# Antibody substitutions at the surface of a KTSC domain

The target is a KTSC domain-containing protein from the Klebsiella/Raoultella group.

Target sequence: MDHQPVKSSRIASIAYDEASGILEIRFHDATTLRYEKVPERIYRLFLQVVSKGRFYDGVIKGKFTEHRGSSR

The binder is an antibody Fv, starting as: VH: QVQLVQSGAEVKKPGASVKVSCKASGYTFTSYYIHWVRQAPGQGLEWMGYINSDSGNTKYAQNFQDRVTMTRDTSISTAYMELSRLRSDDTAVYYCARSDYFDGVELGMDYWGQGTTVTVSS VL: DIVMSQSPSSLSASVGDRVTITCKSSQSVLFSKFGLNLLAWYQQKPGKSPKLLIYWAIFLQSGVPDRFSGSGSGTDFTLTISSLQPEDFATYYCQQYYKGDTFGQGTKLEIK

Here is the predicted structure of the unmutated complex.
């Protein structure tokens, strides 16, 4: 997926696939997580907000089905 | 696991004050607002105010502005609500609840304490 | 203060019914910067703390069954239960958090 860098102490980059609704988040600790069925409106808001970490904790984490990102 | 555990039931006389505590665990206390909401017997929910757990800044509902004080102690992850000059219609269950926020926008109150019954009787 | 008005005040319905509860605010609760309506719905069962169902008018809280949904914008909002279950017996509250905080007066839902 095509990742966009973001300004955050926790999150390094995010990527979104409009066709599948998959949101992928890469953290500065090298963790990569994928979230299923994320509405595009949520992704666009995520790009817009300044407080990326707070947005992730309140809107993404625990709200959508989570998987570890794969790069194998 | 997120928990908000409140202090026990109180019985007070008119004119007294009550201070209810709300101890948070399972999350970063300073990252959330703590709201206080009360419910008189058989009645709906009434918002009293909130405190920003990080800064200590407060906002109170107009009806409570002159009688309520909300504080917190970050070293023990505990919020407090003190209501003074109690009267019989202050008899209610008092809840604490947290809300997440970002960029000046709150979500909802996603976790609530168990409630503290305060009875004010002469 | 923004006044929140719910209707109906109470209703009875059967298991499997579609139920709608409405909430009207005296002023818009739209946070225009992000296009978010700052409105939530709560369920409260007798003797228990309220439980968040819906935030920002339309977003389902984690762990809430998908038979619950929210809709509306500005001043007019609806909570819908698509197929009523026995455990949905409760009182439902809307809440605005755009300017201060205000709850609706509640809607008591009884299951026949």
């Amino acid at each position: 997926m095509d990742h966009q860098p973001v300004k955050s102490s926790r999150i390094a980059s995010i990527a979104y696939d409009e066709a599948s609704g998959i949101l992928e988040i890469r953290f500065h600790d090298a963790t990569t997580l994928r979230y299923e069925k994320v509405p595009e409106r949520i992704y666009r808001l995520f790009l817009q907000v300044v407080s990326k970490g707070r947005f992730y904790d309140g809107v993404i984490k625990g709200k959508f089905t989570e998987h570890r990102g794969s790069s194998r | 696991q997120v928990q908000l555990v409140q202090s026990g039931a109180e019985v007070k006389k008119p004119g007294a004050s009550v201070k209810v505590s709300c101890k948070a665990s399972g999350y970063t206390f300073t990252s959330y607002y703590i709201h206080w909401v009360r419910q008189a017997p058989g009645q709906g929910l009434e918002w009293m105010g909130y405190i920003n757990s990080d800064s200590g800044n407060t906002k109170y509902a107009q009806n409570f502005q002159d009688r309520v004080t909300m504080t917190r102690d970050t070293s023990i992850s505990t919020a407090y609500m003190e209501l003074s000059r109690l009267r019989s219609d202050d008899t209610a269950v008092y809840y604490c609840a947290r809300s997440d926020y970002f960029d000046g926008v709150e979500l909802g109150m996603d976790y609530w304490g168990q409630g503290t019954t305060v009875t004010v009787s002469s | 203060d923004i006044v929140m008005s719910q209707s109906p005040s109470s209703l009875s319905a059967s298991v499997g019914d579609r139920v709608t509860i409405t909430c009207k605010s005296s002023q818009s609760v739209l946070f225009s910067k992000f296009g978010l309506n700052l409105l939530a719905w709560y369920q409260q069962k007798p003797g228990k703390s309220p439980k968040l169902l819906i935030y920002w008018a339309i977003f389902l809280q984690s762990g809430v069954p998908d038979r619950f949904s929210g809709s509306g914008s500005g001043t007019d909002f609806t909570l819908t239960i698509s197929s009523l279950q026995p455990e949905d017996f409760a009182t439902y509250y809307c809440q605005q958090y755009y300017k201060g905080d205000t709850f609706g007066q509640g809607t008591k839902l009884e299951i026949k």

The site is largely helical. It combines hydrophobic residues (I42, L45, V49, F55, V59), positive charges (R41, R54, K63) and a loop running through V50 and S51.

Target residues carry no prefix, while H: and L: mark the binder's heavy and light chains, each numbered sequentially. All structures and outcomes here are predictions from models, untested by experiment.

## 1. H:D103G

Replacing this CDR-H3 aspartate with glycine is predicted to impair binding. H:D103 rests against V49 and V50 and hydrogen-bonds to the V50 and S51 backbone and the S51 side chain. The mutant cannot be placed reliably, but losing the side chain probably releases this hold on the loop.

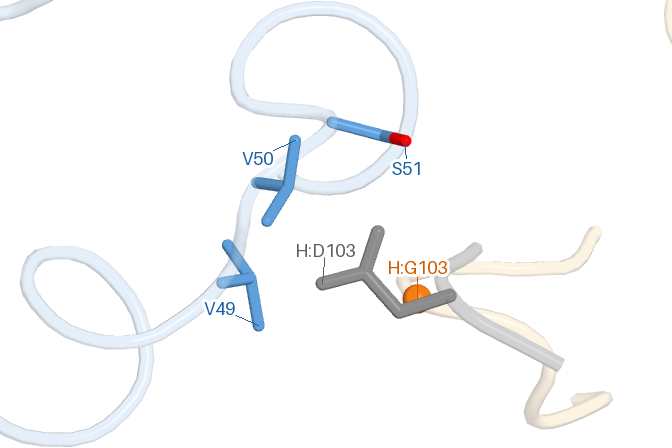
H:D103G, overlaid on the earlier pose, with the old side chain gray, the new residue orange and target residues V49, V50 and S51 blue. Each close-up shows one of several predicted models, with close polar atoms joined by dashes; the description keeps to bonds found in a majority of the models.

## 2. H:Y101H and L:L36Q

Together these substitutions give a large predicted loss. H:Y101 lies against R54 and hydrogen-bonds to it, while L:L36, in CDR-L1, contacts L45. A smaller ring and a polar amide could each weaken packing, but the mutant's pose is uncertain and neither can be singled out.

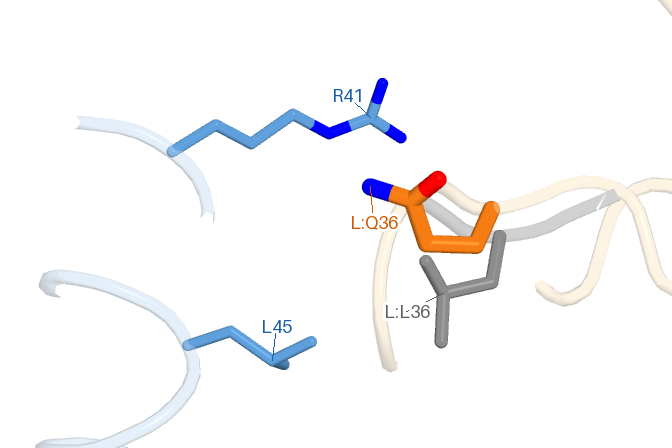
L:L36Q near R41 and L45, overlaid on the earlier pose.

## 3. H:S31Q

Glutamine at this CDR-H1 position leaves predicted binding about the same. Both residues hydrogen-bond to R54 through their own backbone, which likely explains why the side chain matters little.

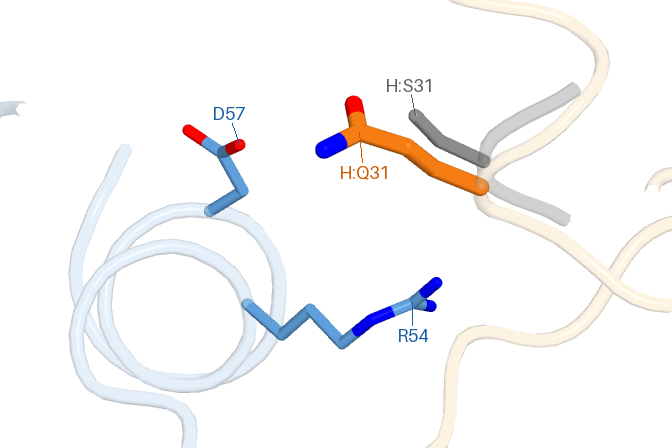
H:S31Q beside R54 and D57.

## 4. L:L36I and L:I58E

This double mutant is a better predicted binder and replaces the start as the working design. In CDR-L2, L:I58 only grazes R41, whereas glutamate forms a salt bridge with it. L:I36 trades leucine's packing against L45 for marginal contact with R41 and L45, and L:Q61 loses its hydrogen bond to K63. The new charge pair is a plausible source of the gain, although neither substitution is tested alone.

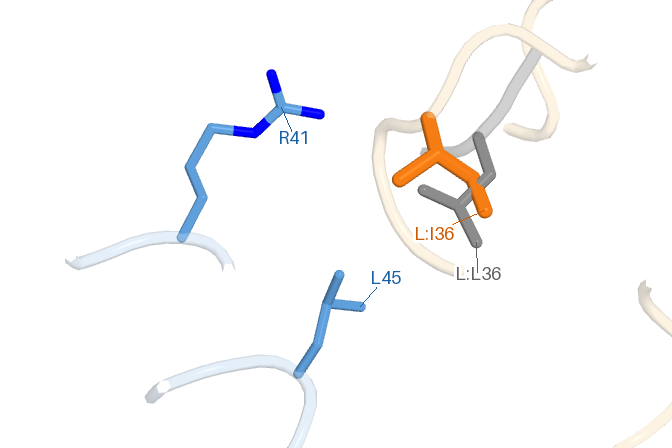
L:L36I beside R41 and L45.

## 5. H:S31Q

On the new working design, H:S31Q is again predicted to be neutral. The backbone hydrogen bond to R54 persists, and the longer side chain adds no contact. Serine stays.

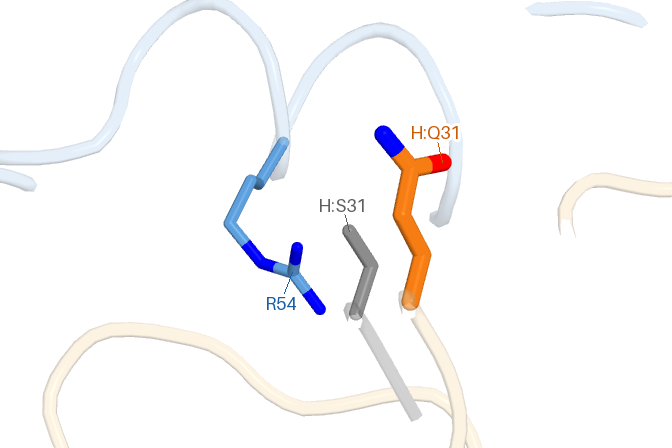
H:S31Q next to R54.

## 6. H:S31E and L:I36K

The pair makes a much poorer predicted binder. Beforehand, the H:S31 backbone bonds to R54 and L:I36 sits lightly against R41 and L45; afterward, there is no dependable pose. Lysine would bring a positive charge near both an arginine and a hydrophobic leucine, a likely mismatch, though the glutamate may also contribute.

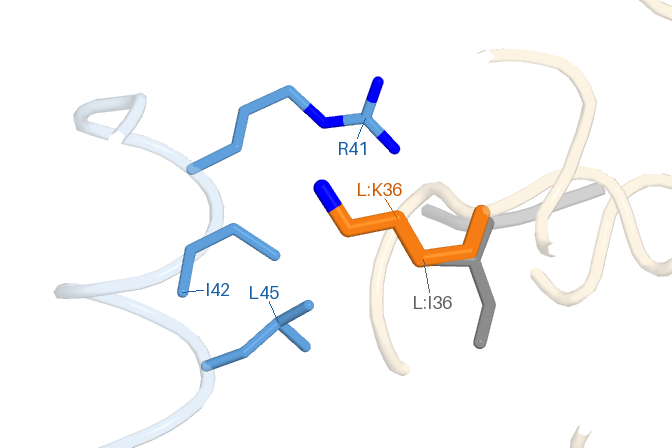
L:I36K near R41, I42 and L45, overlaid on the earlier pose.

## 7. H:D100Y

Tyrosine at this CDR-H3 position brings a large predicted gain and joins the working design. The aspartate it replaces forms a salt bridge with R54. H:Y100 instead packs against R54 and G58 and hydrogen-bonds to the R54 backbone.

Glycine has no side chain, so G58 leaves room for a ring to approach the helix closely. Covering that surface may be worth more than a salt bridge, whose charges must give up favorable interactions with water.

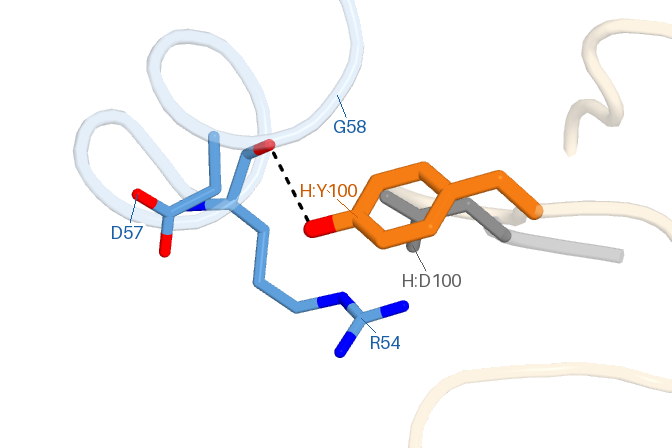
H:D100Y with R54, D57 and G58.

## 8. L:W56Y and L:S62L

These CDR-L2 substitutions are predicted to impair binding. L:W56 covers L45 and V59, while the smaller tyrosine only brushes L45. Leucine turns the faint contact of L:S62 with G62 and K63 into packing against K63 and F64. L:F59 also gains contact with R41, and L:Q61 a hydrogen bond to K63. Lost hydrophobic coverage may outweigh these additions, but the two effects cannot be separated.

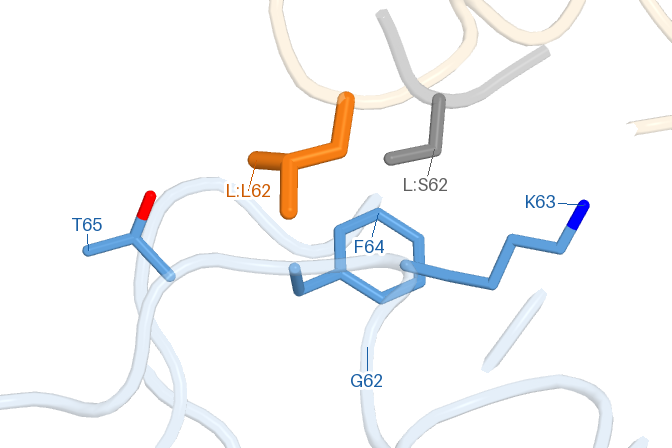
L:S62L alongside G62, K63, F64 and T65.

## 9. L:I36E

Glutamate here causes a large predicted loss. Where isoleucine lightly touches R41 and L45, it forms a salt bridge with R41, and the heavy-chain contacts rearrange. H:D54 pairs with R54 and H:Y100 reaches F55 and V59, but H:Y100 loses its bond to the R54 backbone and H:F102 leaves V49 and F55.

A charge beside L45 may be accommodated only by disturbing the wider interface. A new salt bridge must be weighed against what it displaces.

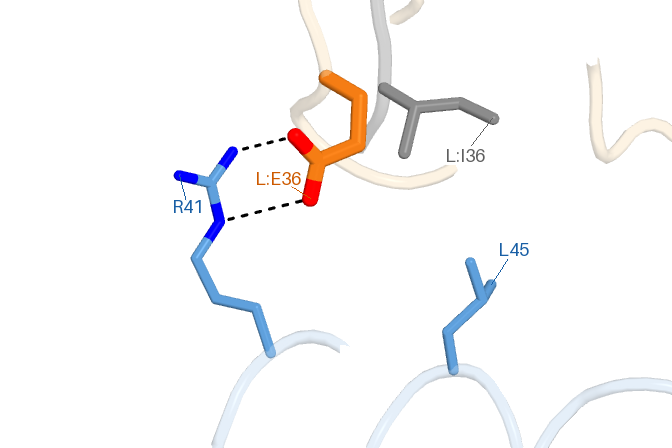
L:I36E beside R41 and L45.

## 10. H:D103M and L:F59T

This mutant is a poorer predicted binder. Methionine keeps the contact with V49 and V50 but loses aspartate's hydrogen bonds to the loop. In CDR-L2, threonine exchanges phenylalanine's packing against I42 for a hydrogen bond to R41, and the L:G35 backbone loses its own bond to R41.

New contacts of H:Y100 with R54, H:D110 with K63 and L:W56 with I42 apparently fail to compensate. Either substitution could be responsible.

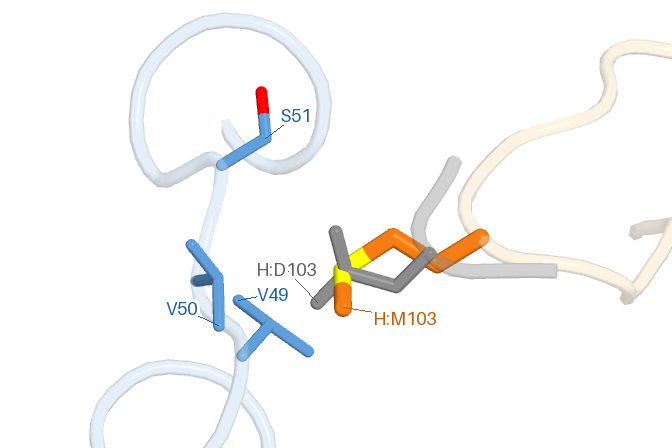
H:D103M with V49, V50 and S51.

## 11. L:F34Y

Adding a hydroxyl to this CDR-L1 ring is predicted to improve binding, and the working design takes it on. Tyrosine preserves phenylalanine's packing against L45, Q48 and V49 and adds a hydrogen bond to the V50 backbone. Elsewhere, L:F59 gains contact with R41 and H:F102 loses contact with V59. The benefit probably comes from adding a polar bond while keeping the ring's fit.

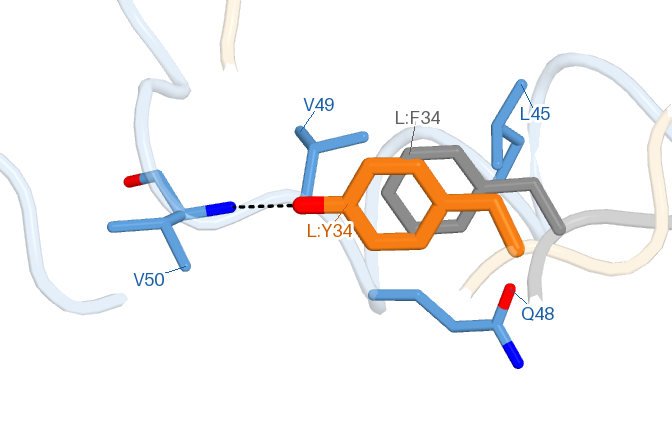
L:F34Y among L45, Q48, V49 and V50.

## 12. H:S31D

Predicted binding is essentially unchanged with aspartate, so serine remains. The backbone bond to R54 survives and a salt bridge to R54 appears. The cost of drawing the charges out of water may cancel their attraction.

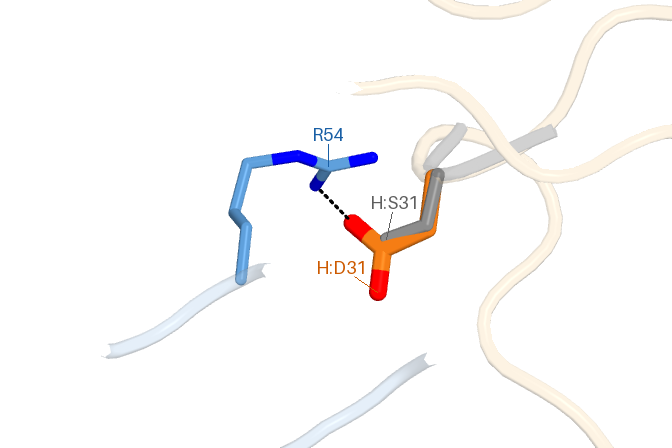
H:S31D next to R54.

## 13. L:F59G

Removing this ring gives a predicted loss. L:F59 spans P39, R41 and I42, whereas glycine scarcely reaches R41. L:W56 picks up contact with V59, seemingly too little to replace that coverage. Glycine may also loosen CDR-L2.

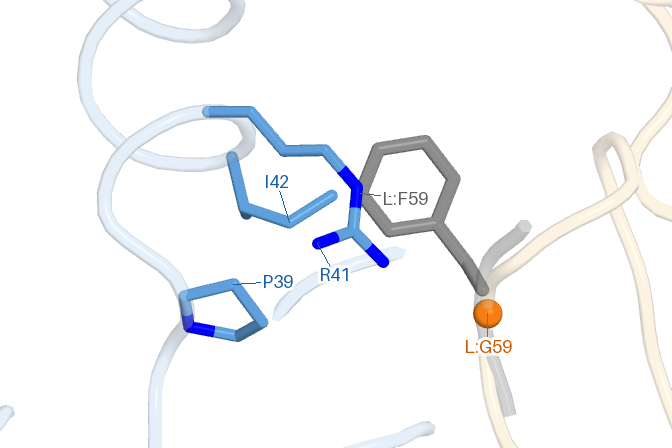
L:F59G with P39, R41 and I42.

## 14. L:I36V

Valine makes no appreciable difference to predicted binding and is not kept. It packs against L45, which isoleucine only skims, while H:F102 gains contact with R54 and L:F59 with L45. Both side chains are compact, branched and nonpolar, which probably makes them interchangeable here.

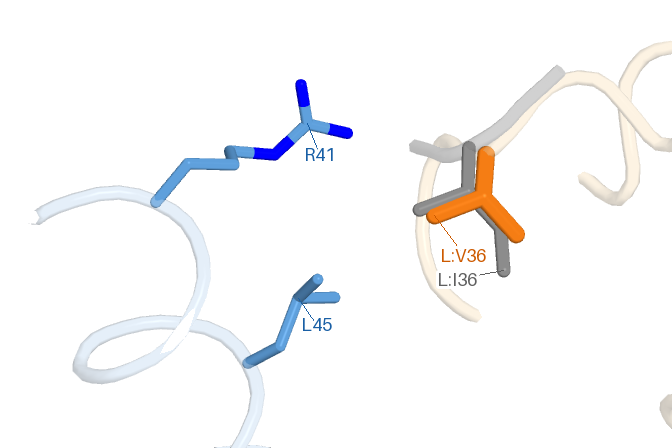
L:I36V beside R41 and L45.

## 15. L:E58D

Shortening the acid yields a comparable predicted binder, and glutamate stays. Both form the salt bridge with R41. The hydrogen bonds from L:Y34 to V50 and L:G35 to R41 disappear, as does L:S62 packing against K63. Meanwhile H:Y101 settles against R54, and H:F102 and L:W56 against V59. With the charge pair intact, these exchanges appear to balance.

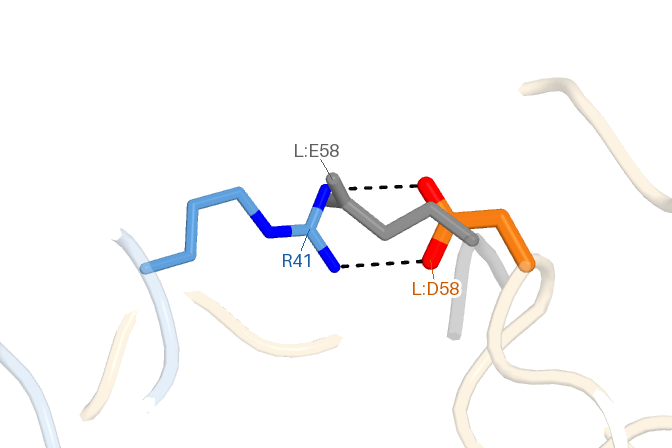
L:E58D next to R41.

## 16. L:I36W

Tryptophan is predicted to impair binding severely. It packs against L45 and V49, more fully than isoleucine, and H:F102 gains contact with R54 and V59. However, L:W56 comes off L45, H:D103 stops packing against V50, and H:S31 loses its bond to R54. The bulky ring seems to compete with L:W56 for L45 and unsettle the surrounding fit.

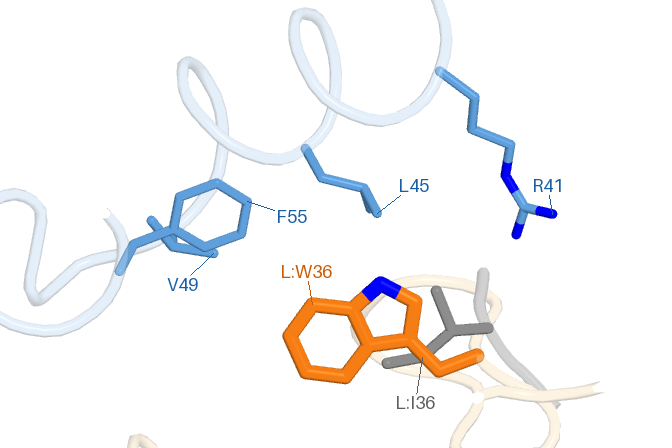
L:I36W among R41, L45, V49 and F55.

## 17. L:S62T

Predicted binding holds steady with threonine, and the working design keeps serine. Each rests against K63 and hydrogen-bonds to its backbone, so the extra methyl group appears to add little.

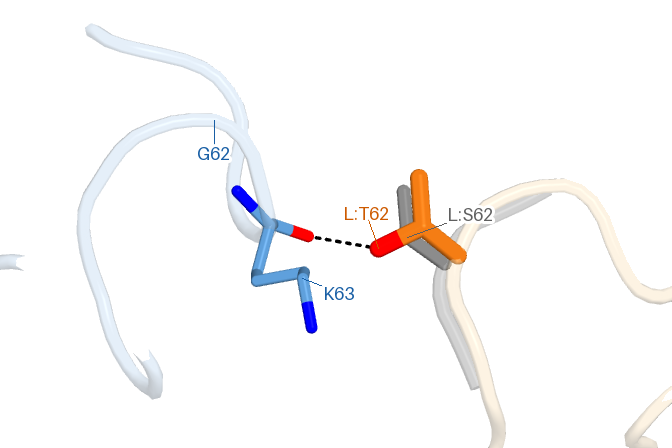
L:S62T beside G62 and K63.

## What the target wants from a binder

The best design overall is mutant 11, which carries H:D100Y, L:F34Y, L:L36I and L:I58E. It is a far better predicted binder than the start.

Final sequence: VH: QVQLVQSGAEVKKPGASVKVSCKASGYTFTSYYIHWVRQAPGQGLEWMGYINSDSGNTKYAQNFQDRVTMTRDTSISTAYMELSRLRSDDTAVYYCARSYYFDGVELGMDYWGQGTTVTVSS VL: DIVMSQSPSSLSASVGDRVTITCKSSQSVLFSKYGINLLAWYQQKPGKSPKLLIYWAEFLQSGVPDRFSGSGSGTDFTLTISSLQPEDFATYYCQQYYKGDTFGQGTKLEIK

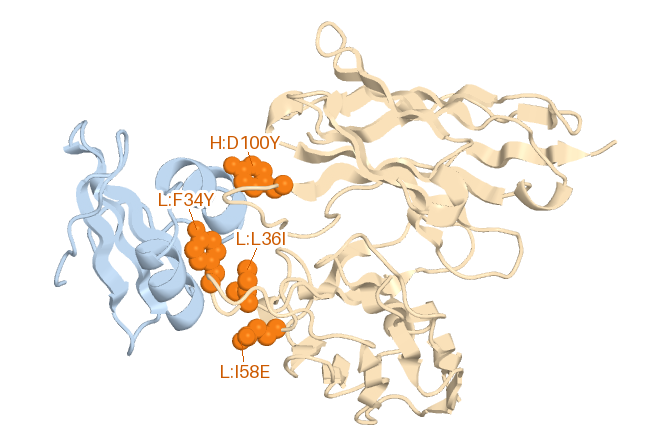
The final complex, with the target pale blue, the binder pale orange and side chains that differ from the start as orange spheres.

The predictions favor aromatic rings over the helical surface: H:Y100 on R54 and G58, L:Y34 on L45, Q48 and V49, and L:F59 on P39, R41 and I42. L:W56 on L45 and H:F102 on V49 and F55 complete this cover, though neither is varied alone.

They also favor well-placed polar groups: aspartate at H:103 for the V50–S51 loop, a tyrosine hydroxyl at L:34 for the V50 backbone, and probably either acid at L:58 for R41. H:31 tolerates serine, glutamine or aspartate, and L:62 serine or threonine.

At L:36 the predictions favor a compact nonpolar residue such as isoleucine or valine. Every mutant with a polar, charged or bulky aromatic residue there shows a large predicted loss, although only glutamate and tryptophan are tested alone. The predictions likewise argue against stripping H:103 or L:59 to glycine, and against adding a local contact at the expense of the surrounding interface.